Mutations in a minibinder against carbon monoxide dehydrogenase

The target is carbon monoxide dehydrogenase from Oleomonas cavernae, possibly a single domain of it.

Target sequence: MEMIGAQRVNAPQQAVWEALNDTEVLRQCIPGCESITRVSPTNLEALVTLRIGPVKTSFKGAVTLSDINPPNGYTIKGEGNGGSAGQARGGAKVWLVREGGATVLNYAVNAEVSGKLAQLGARLIDATAKKLADDFFEKLGDIVAPPTAEVLAIREARGPFIWRLIKALVRGIRRLLGGGTSKPTGNPAG

Starting binder sequence: SEVEELAKTLPLDEASFARGLVFVATKIAQGKSDEAKKILDVMVEKVADNPDYIFGVGEFYDLADQ

Modelled complex:
């Protein structure tokens, strides 16, 4: 899977660049990320847990940064070991362009998987990778330049109606099962 | 009930998916996790290229595992 995207962030380029290099920001932006730690200037380690349909797995991942050109961009390369579910690898080329007081964040993303994950089919894997990338960059932009309440309301109104239904059903079932503390999506509490 | 009324306002393909989710939730509530997973397996195949639906279905797999 390969895709190219861009997002306008209403913040200075330096602020966007600093967010891209802040491990706590990265942790918040990576869906399913449980931890991420910097082990050297160019290497990070991450633990990411995802449920993709019937397949749930935790990836132990390694992230390598290269072509680092502050405050303009870098290349991300990632590898994840999902054990019996298979392996994942991918990357992104990220480059920032100043537009007045704002920044255009450009990205070119690639991803591939093997094993049980690959058996889900190329269309699902490609669509999932696209969603994960879009979610990452949207969250990053929101951290750097938090949306107004009006923008949030517009997004919620345009959001899939089905998501509101899913959340209501999940909440109802958890209440019936006497569930404990809830966790973010993809990790049920006992 | 409220979920059925909500489903009536959805587009046809979303309404079918919503009815499936309600059926799954009912089976989970009855403690019939194996039956719920079989329904989920069929639903996954029907929505295989929509990640919003696939991540949503994943929530129910997690609940059924309890």
């Amino acid at each position: 899977m390969e895709m190219i995207g861009a997002q306008r962030v209403n913040a200075p380029q330096q602020a966007v660049w600093e967010a891209l290099n802040d491990t706590e920001v990265l942790r918040q932006c990576i869906p399913g990320c449980e931890s991420i730690t910097r082990v050297s200037p160019t290497n990070l380690e991450a633990l990411v847990t995802l449920r993709i349909g019937p397949v749930k797995t935790s990836f132990k991942g390694a992230v390598t940064l290269s072509d680092i050109n502050p405050p303009n961009g870098y290349t991300i390369k990632g590898e994840g070991n999902g054990g019996s579910a298979g392996q994942a690898r991918g990357g992104a080329k990220v480059w920032l362009v100043r537009e007045g007081g704002a920044t255009v964040l450009n990205y070119a993303v690639n991803a591939e998987v093997s094993g049980k994950l690959a058996q889900l089919g190329a269309r699902l894997i490609d669509a999932t990778a696209k969603k994960l990338a879009d979610d990452f960059f949207e969250k990053l932009g929101d951290i750097v330049a938090p949306p107004t309440a009006e923008v949030l309301a517009i997004r919620e109104a345009r959001g899939p109606f089905i998501w509101r239904l899913i959340k209501a059903l999940v909440r109802g079932i958890r209440r019936l099962l006497g569930g404990g503390t809830s966790k973010p999506t993809g990790n049920p509490a006992g | 009930s409220e979920v059925e009324e909500l489903a009536k306002t959805l587009p046809l393909d979303e309404a079918s998916f919503a009815r499936g989710l309600v059926f799954v939730a009912t089976k989970i509530a009855q403690g019939k996790s194996d039956e719920a997973k079989k329904i989920l397996d069929v639903m996954v195949e029907k929505v295989a290229d929509n990640p919003d639906y696939i991540f949503g279905v994943g929530e129910f797999y997690d609940l059924a595992d309890q």

All structures and binding effects described here are model predictions, and experiments might show something different.

1. The first candidate changes Y to M at position 53, in helix 4 of the binder, and is neither a better nor a poorer predicted binder than the start. Methionine keeps a hydrophobic side chain while giving up the ring and hydroxyl. Neither design can be placed reliably on the target, so there are no contacts to compare. The starting sequence remains the template, the design on which the next mutations are made.

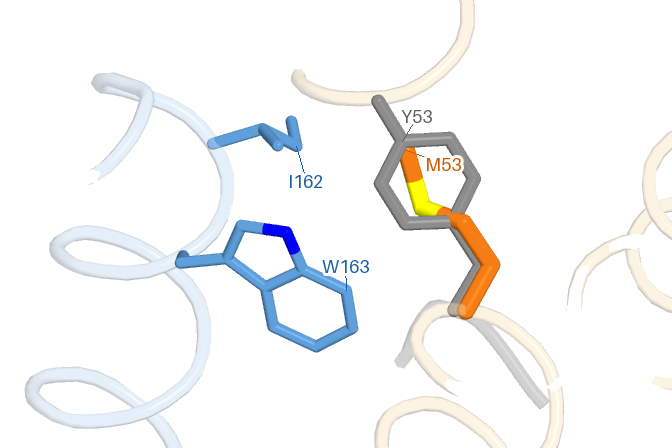
Y to M at binder position 53, with the old side chain in gray, the new one in orange, and target I162 and W163 in blue. In every panel, a dashed line is a polar contact in that particular model; the discussion ignores those that don't recur across predictions.

2. Changing F to I at position 55 and D to E at position 65, both in helix 4, gives a better predicted binder. A defined binding mode now appears. Binder I55 rests against target L124, A127, T128 and K131, while binder E65 forms a salt bridge with target R51. Isoleucine may fit this helical surface more easily than a broad ring, and glutamate reaches farther than aspartate, but their contributions cannot be separated. This candidate becomes the template.

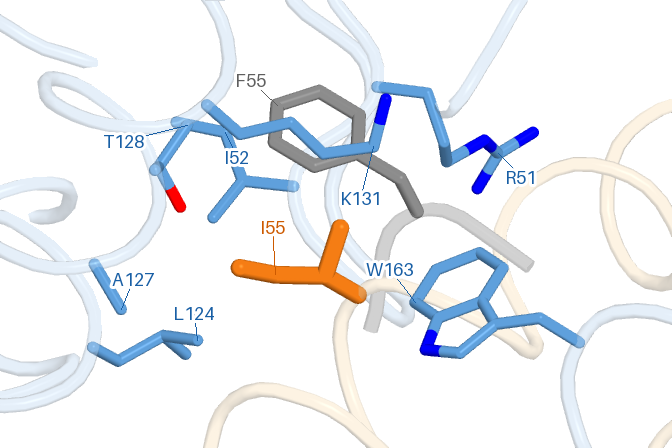
F to I at binder position 55, with target residues including L124, A127, T128 and K131.

3. Together, I to V at position 28 in helix 2 and L to M at position 63 in helix 4 are predicted to be severely damaging. In the template, binder I28 touches target I173, and binder L63 lies against target V170, I173 and R174. The candidate has no dependable placement. Both replacements are hydrophobic, which suggests that shape matters along this target helix, although either could be responsible. Neither is kept.

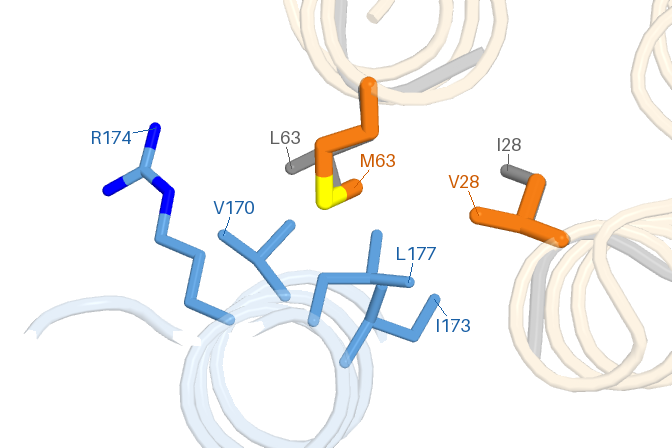
L to M at binder position 63 and I to V at position 28, with target V170, I173, R174 and L177.

4. With F to L at position 60, in helix 4, the candidate is a poorer predicted binder. The template's phenylalanine covers a hydrophobic patch formed by target I166, L169, V170 and I173. With leucine, the binder's position becomes uncertain. The smaller side chain probably cannot span successive turns of the target helix as the ring does, and F60 stays.

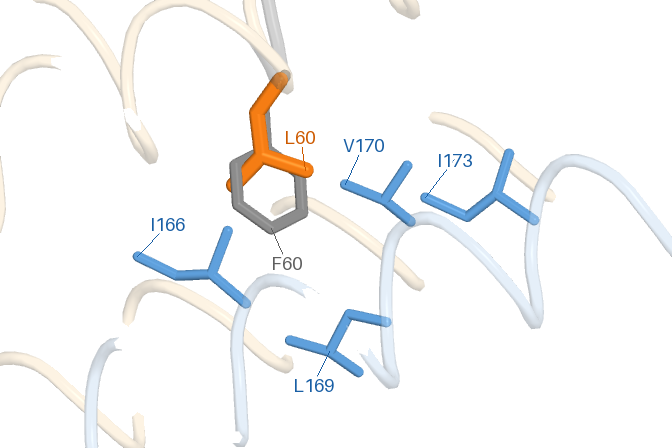
F to L at binder position 60, beside target I166, L169, V170 and I173.

5. The mutation Y to L at position 61, also in helix 4, is predicted to be strongly damaging. Binder Y61 faces a different part of the target, lying against R51 on a strand and G53 and P54 in the adjoining loop. No reliable complex emerges with leucine. A flat ring plausibly suits the arginine and proline surfaces better than a branched aliphatic group does. The template is unchanged.

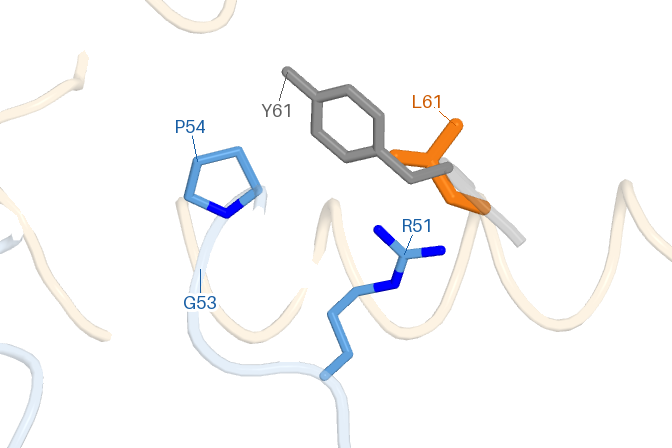
Y to L at binder position 61, with target R51, G53 and P54.

6. In helix 1, L to M at position 6 is predicted to be tolerated, with essentially no change in binding. Binder L6 touches target F161, whereas methionine finds no consistent partner. That this contact can go without a clear cost suggests it is peripheral. The mutation offers no gain and is not carried forward.

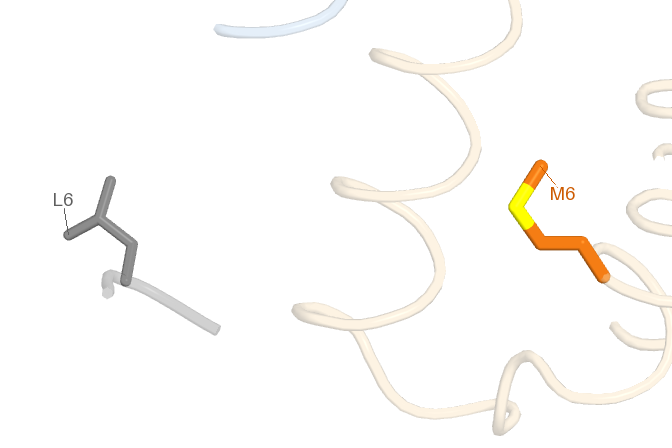
L to M at binder position 6, with the old binder laid onto the new pose and no target residue near enough to be drawn.

7. A candidate carrying Y to V at position 61 is a much poorer predicted binder. Where binder Y61 meets target R51, G53 and P54 in the template, valine leaves no trustworthy arrangement to inspect. It is shorter than leucine and less favorable in a helix, but the two results together imply that hydrophobicity alone is insufficient here. Tyrosine is retained.

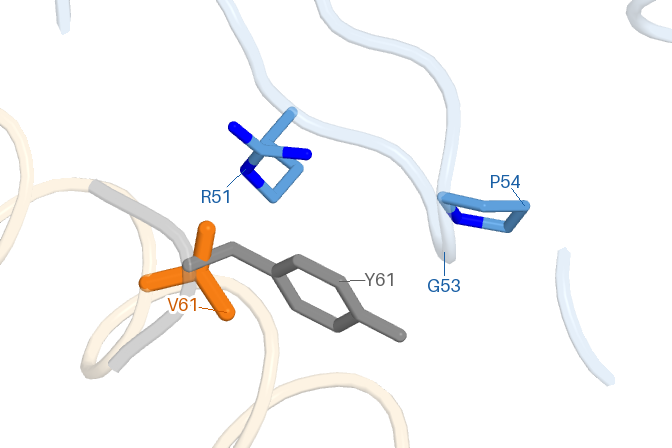
Y to V at binder position 61, with target R51, G53 and P54.

8. Combining D to V at position 52 with I to M at position 54, early in helix 4, is predicted to be advantageous. Binder D52 only grazes target A127 and W163, whereas V52 settles against W163. Binder M54 keeps the isoleucine's contact with target L124 and also reaches target P54. Elsewhere, binder E14 gains target F161, while binder E59 and Y61 lose target V170 and G53, respectively. A nonpolar neighbor for the tryptophan and a flexible chain bridging helix and loop could both help, though neither is tested alone. Both mutations enter the template.

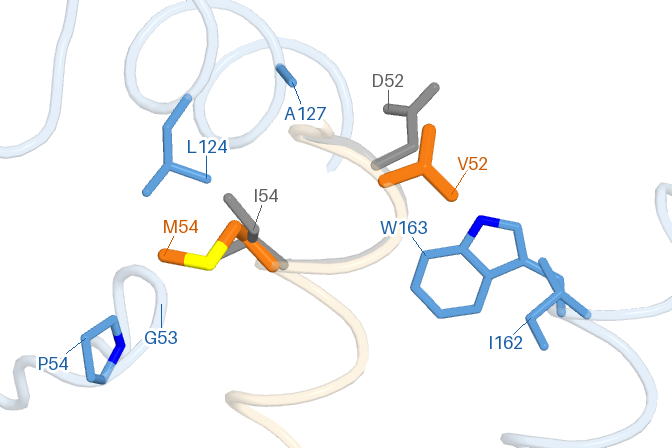
I to M at binder position 54 and D to V at position 52, with target residues including P54, L124, A127 and W163.

9. The pair M to N at position 54 and D to N at position 62, both in helix 4, yields a far poorer predicted binder. Binder N54 still touches target L124 and makes a main-chain hydrogen bond with the backbone of target G53, but the contact with target P54 is gone. Binder N62 offers target R51 a hydrogen bond in place of the aspartate's packing and salt bridge. The surroundings shift too: binder D49 gains a salt bridge with target R123, binder P51 trades target R123 and L124 for T128, and binder V22 leaves target L169. The new polar links apparently do not repay the lost packing and the lost charge pairing at R51. The template stands.

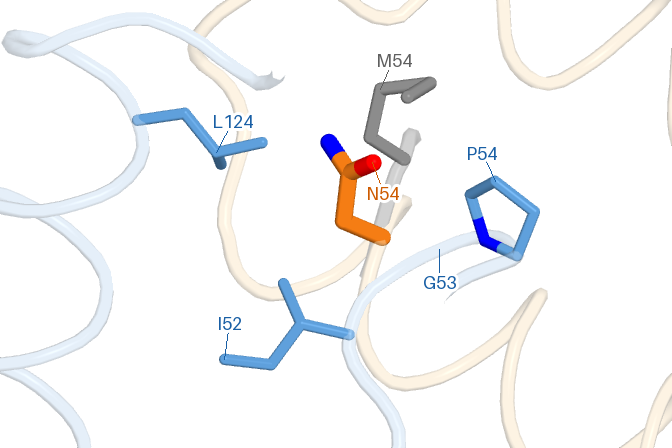
M to N at binder position 54, with target I52, G53, P54 and L124.

10. In helix 2, A to V at position 25 is predicted to be damaging. Alanine and valine both contact target L169 and I173, and binder L21 even gains a contact with L169, so the contacts do not explain the result. Valine may crowd a close fit or sit less comfortably in the helix. The template keeps alanine.

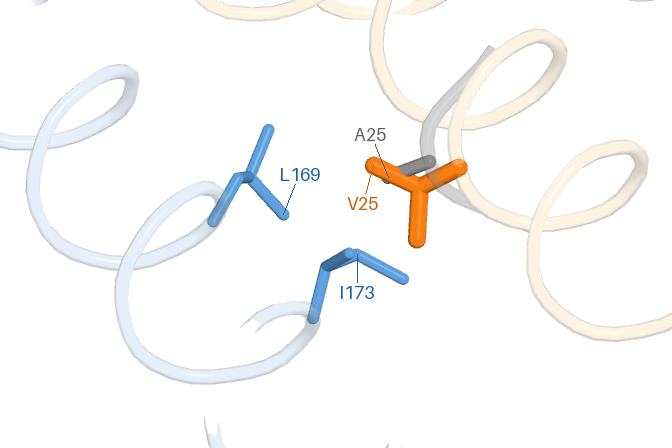
A to V at binder position 25, facing target L169 and I173.

11. Mutating E to A at position 14 in helix 2 and P to D at position 51 in helix 4 produces a much poorer predicted binder. In the template, binder E14 lies against target F161 and I162, and binder P51 against target R123, L124 and A127. The candidate adopts no well-defined position. Alanine has less reach than glutamate, and aspartate would bring a charge beside nonpolar side chains. Either could contribute, and both mutations are set aside.

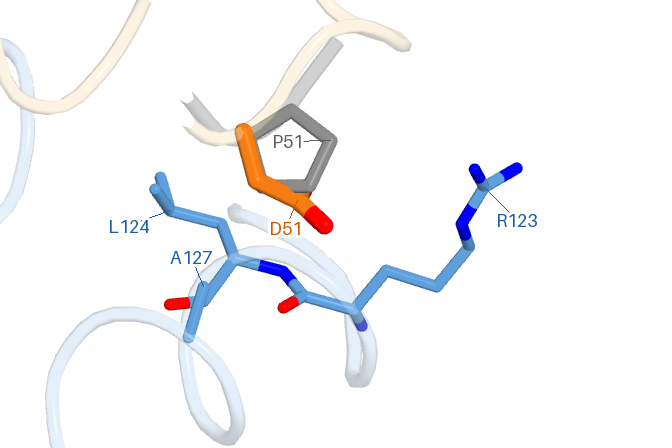
P to D at binder position 51, with target R123, L124 and A127.

12. The neighboring helix 4 mutations F to Y at position 60 and Y to H at position 61 are predicted to be highly damaging as a pair. Binder F60 ordinarily meets target I166, L169, V170 and I173, and binder Y61 meets target R51 and P54, but the candidate cannot be positioned with any assurance. A hydroxyl may be costly to bury in the hydrophobic patch, while histidine presents a smaller, more polar ring to the loop. The effects are not separable, and the template is retained.

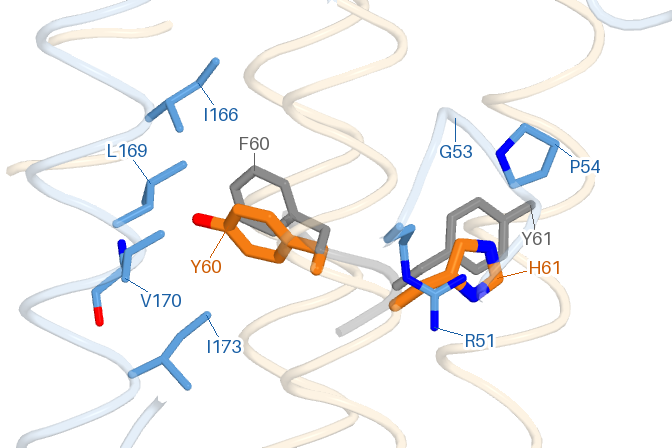
F to Y at binder position 60 and Y to H at position 61, with target residues including R51, P54, I166 and I173.

13. With I to S at position 55 and G to A at position 56, both in helix 4, the candidate is a far poorer predicted binder. Binder I55 nestles among target A127, K131 and W163, while binder G56 just brushes target W163 and I166. After mutation the binding mode is unresolved. Serine removes nonpolar surface, and alanine may add bulk where there is little room, so the cause remains ambiguous. Neither is adopted.

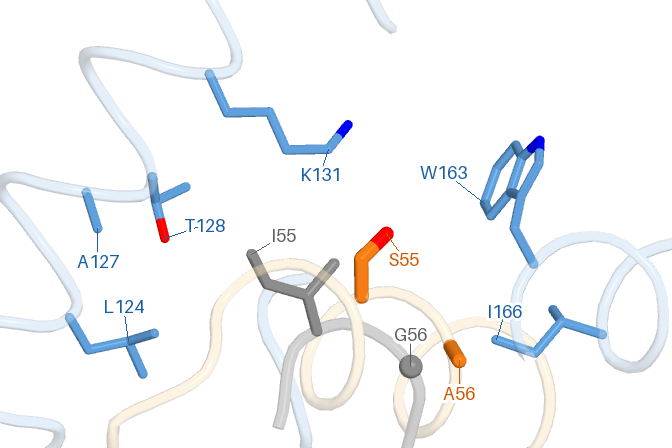
I to S at binder position 55 and G to A at position 56, with target residues including A127, K131, W163 and I166.

14. The mutation E to I at position 59, in helix 4, is predicted to be strongly advantageous. The glutamate lies against target I166, whereas isoleucine engages target W163. Binder M54 also gains target G53, and binder L63 loses target I173. Because this mutation is made alone, the gain belongs to it. The likely reason is that a carboxylate, costly to withdraw from water, gives way to a hydrocarbon suited to the tryptophan ring. This candidate becomes the template.

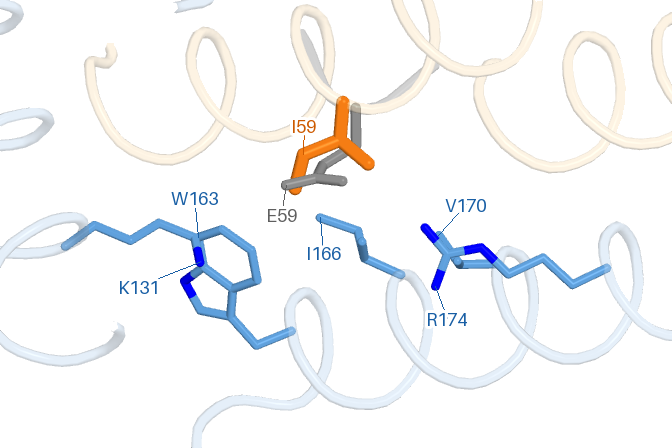
E to I at binder position 59, with target K131, W163, I166, V170 and R174.

15. Changing E to Y at position 14 and P to S at position 51 gives a much poorer predicted binder. Binder Y14 keeps the contact with target F161 and adds both packing and a hydrogen bond to the backbone at target I162. Binder S51 hydrogen-bonds to the backbone of target R123 and L124, but of the proline's packing against R123, L124 and A127, only that with L124 survives. Binder M54 also loses target G53. Proline's nonpolar, rigid ring may be worth more than the added hydrogen bonds, although positions 14 and 51 again change together. The template stays as it is.

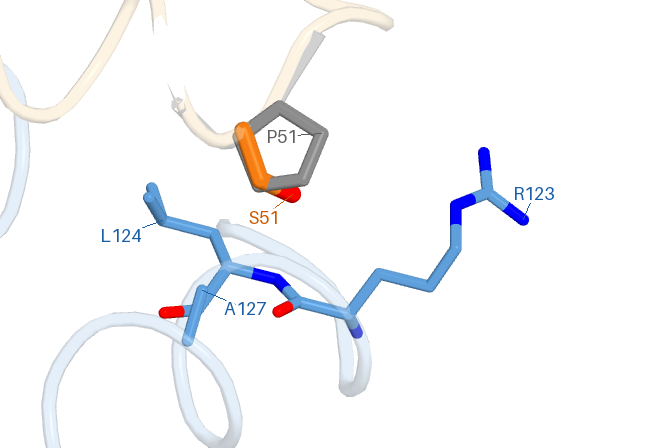
P to S at binder position 51, with target R123, L124 and A127.

16. Together, L to I at position 21 in helix 2 and Y to F at position 61 are predicted to be tolerated, leaving binding about the same. Binder I21 meets target L165 and L169, where leucine meets I166. Binder F61 preserves the tyrosine's contacts with target R51 and P54. Set beside the leucine, valine and histidine candidates, this suggests that the six-membered ring matters more than its hydroxyl. The pair is not carried forward.

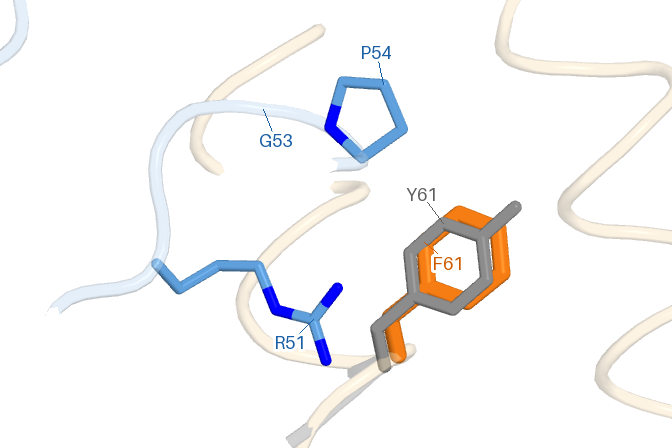
Y to F at binder position 61, with target R51, G53 and P54.

The best design overall is candidate 14, a far better predicted binder than the start, with an interface modelled with confidence. It carries D to V at position 52, I to M at position 54, F to I at position 55, E to I at position 59 and D to E at position 65.

Final binder sequence: SEVEELAKTLPLDEASFARGLVFVATKIAQGKSDEAKKILDVMVEKVADNPVYMIGVGIFYDLAEQ

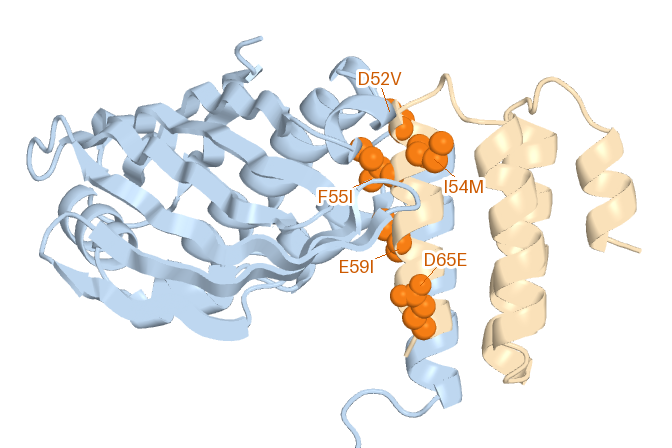
The whole final complex, with the target in pale blue, the binder in pale orange, and side chains that differ from the start as orange spheres.

The predictions favor a binder whose helix 4 carries most of the interface with well-fitted nonpolar side chains. Aliphatic residues at binder positions 52, 55 and 59 gather around target W163, with the clearest evidence for isoleucine at 59. Binder P51 lies on the target helix bearing L124, and binder M54 links that helix to the loop at target P54. Position 60 favors phenylalanine against target I166, L169 and I173, supported from helix 2 by a small alanine at 25 and by I28, with binder L63 nearby on target V170. Position 61 favors a tyrosine or phenylalanine ring. Acidic residues suit positions 62 and 65, where both pair with target R51 and E65 also pairs with target K56.

The predictions disfavor aliphatic replacements for the rings at 60 and 61, valine at 25, and glutamate at 59. Evidence from paired mutations, which is less certain, also argues against polar residues at 51, 54 and 55, more polar rings at 60 and 61, removal of the charge at 62, and reshaping of 14, 28, 56 or 63. On this surface, extra hydrogen bonds are not expected to make up for lost hydrophobic fit.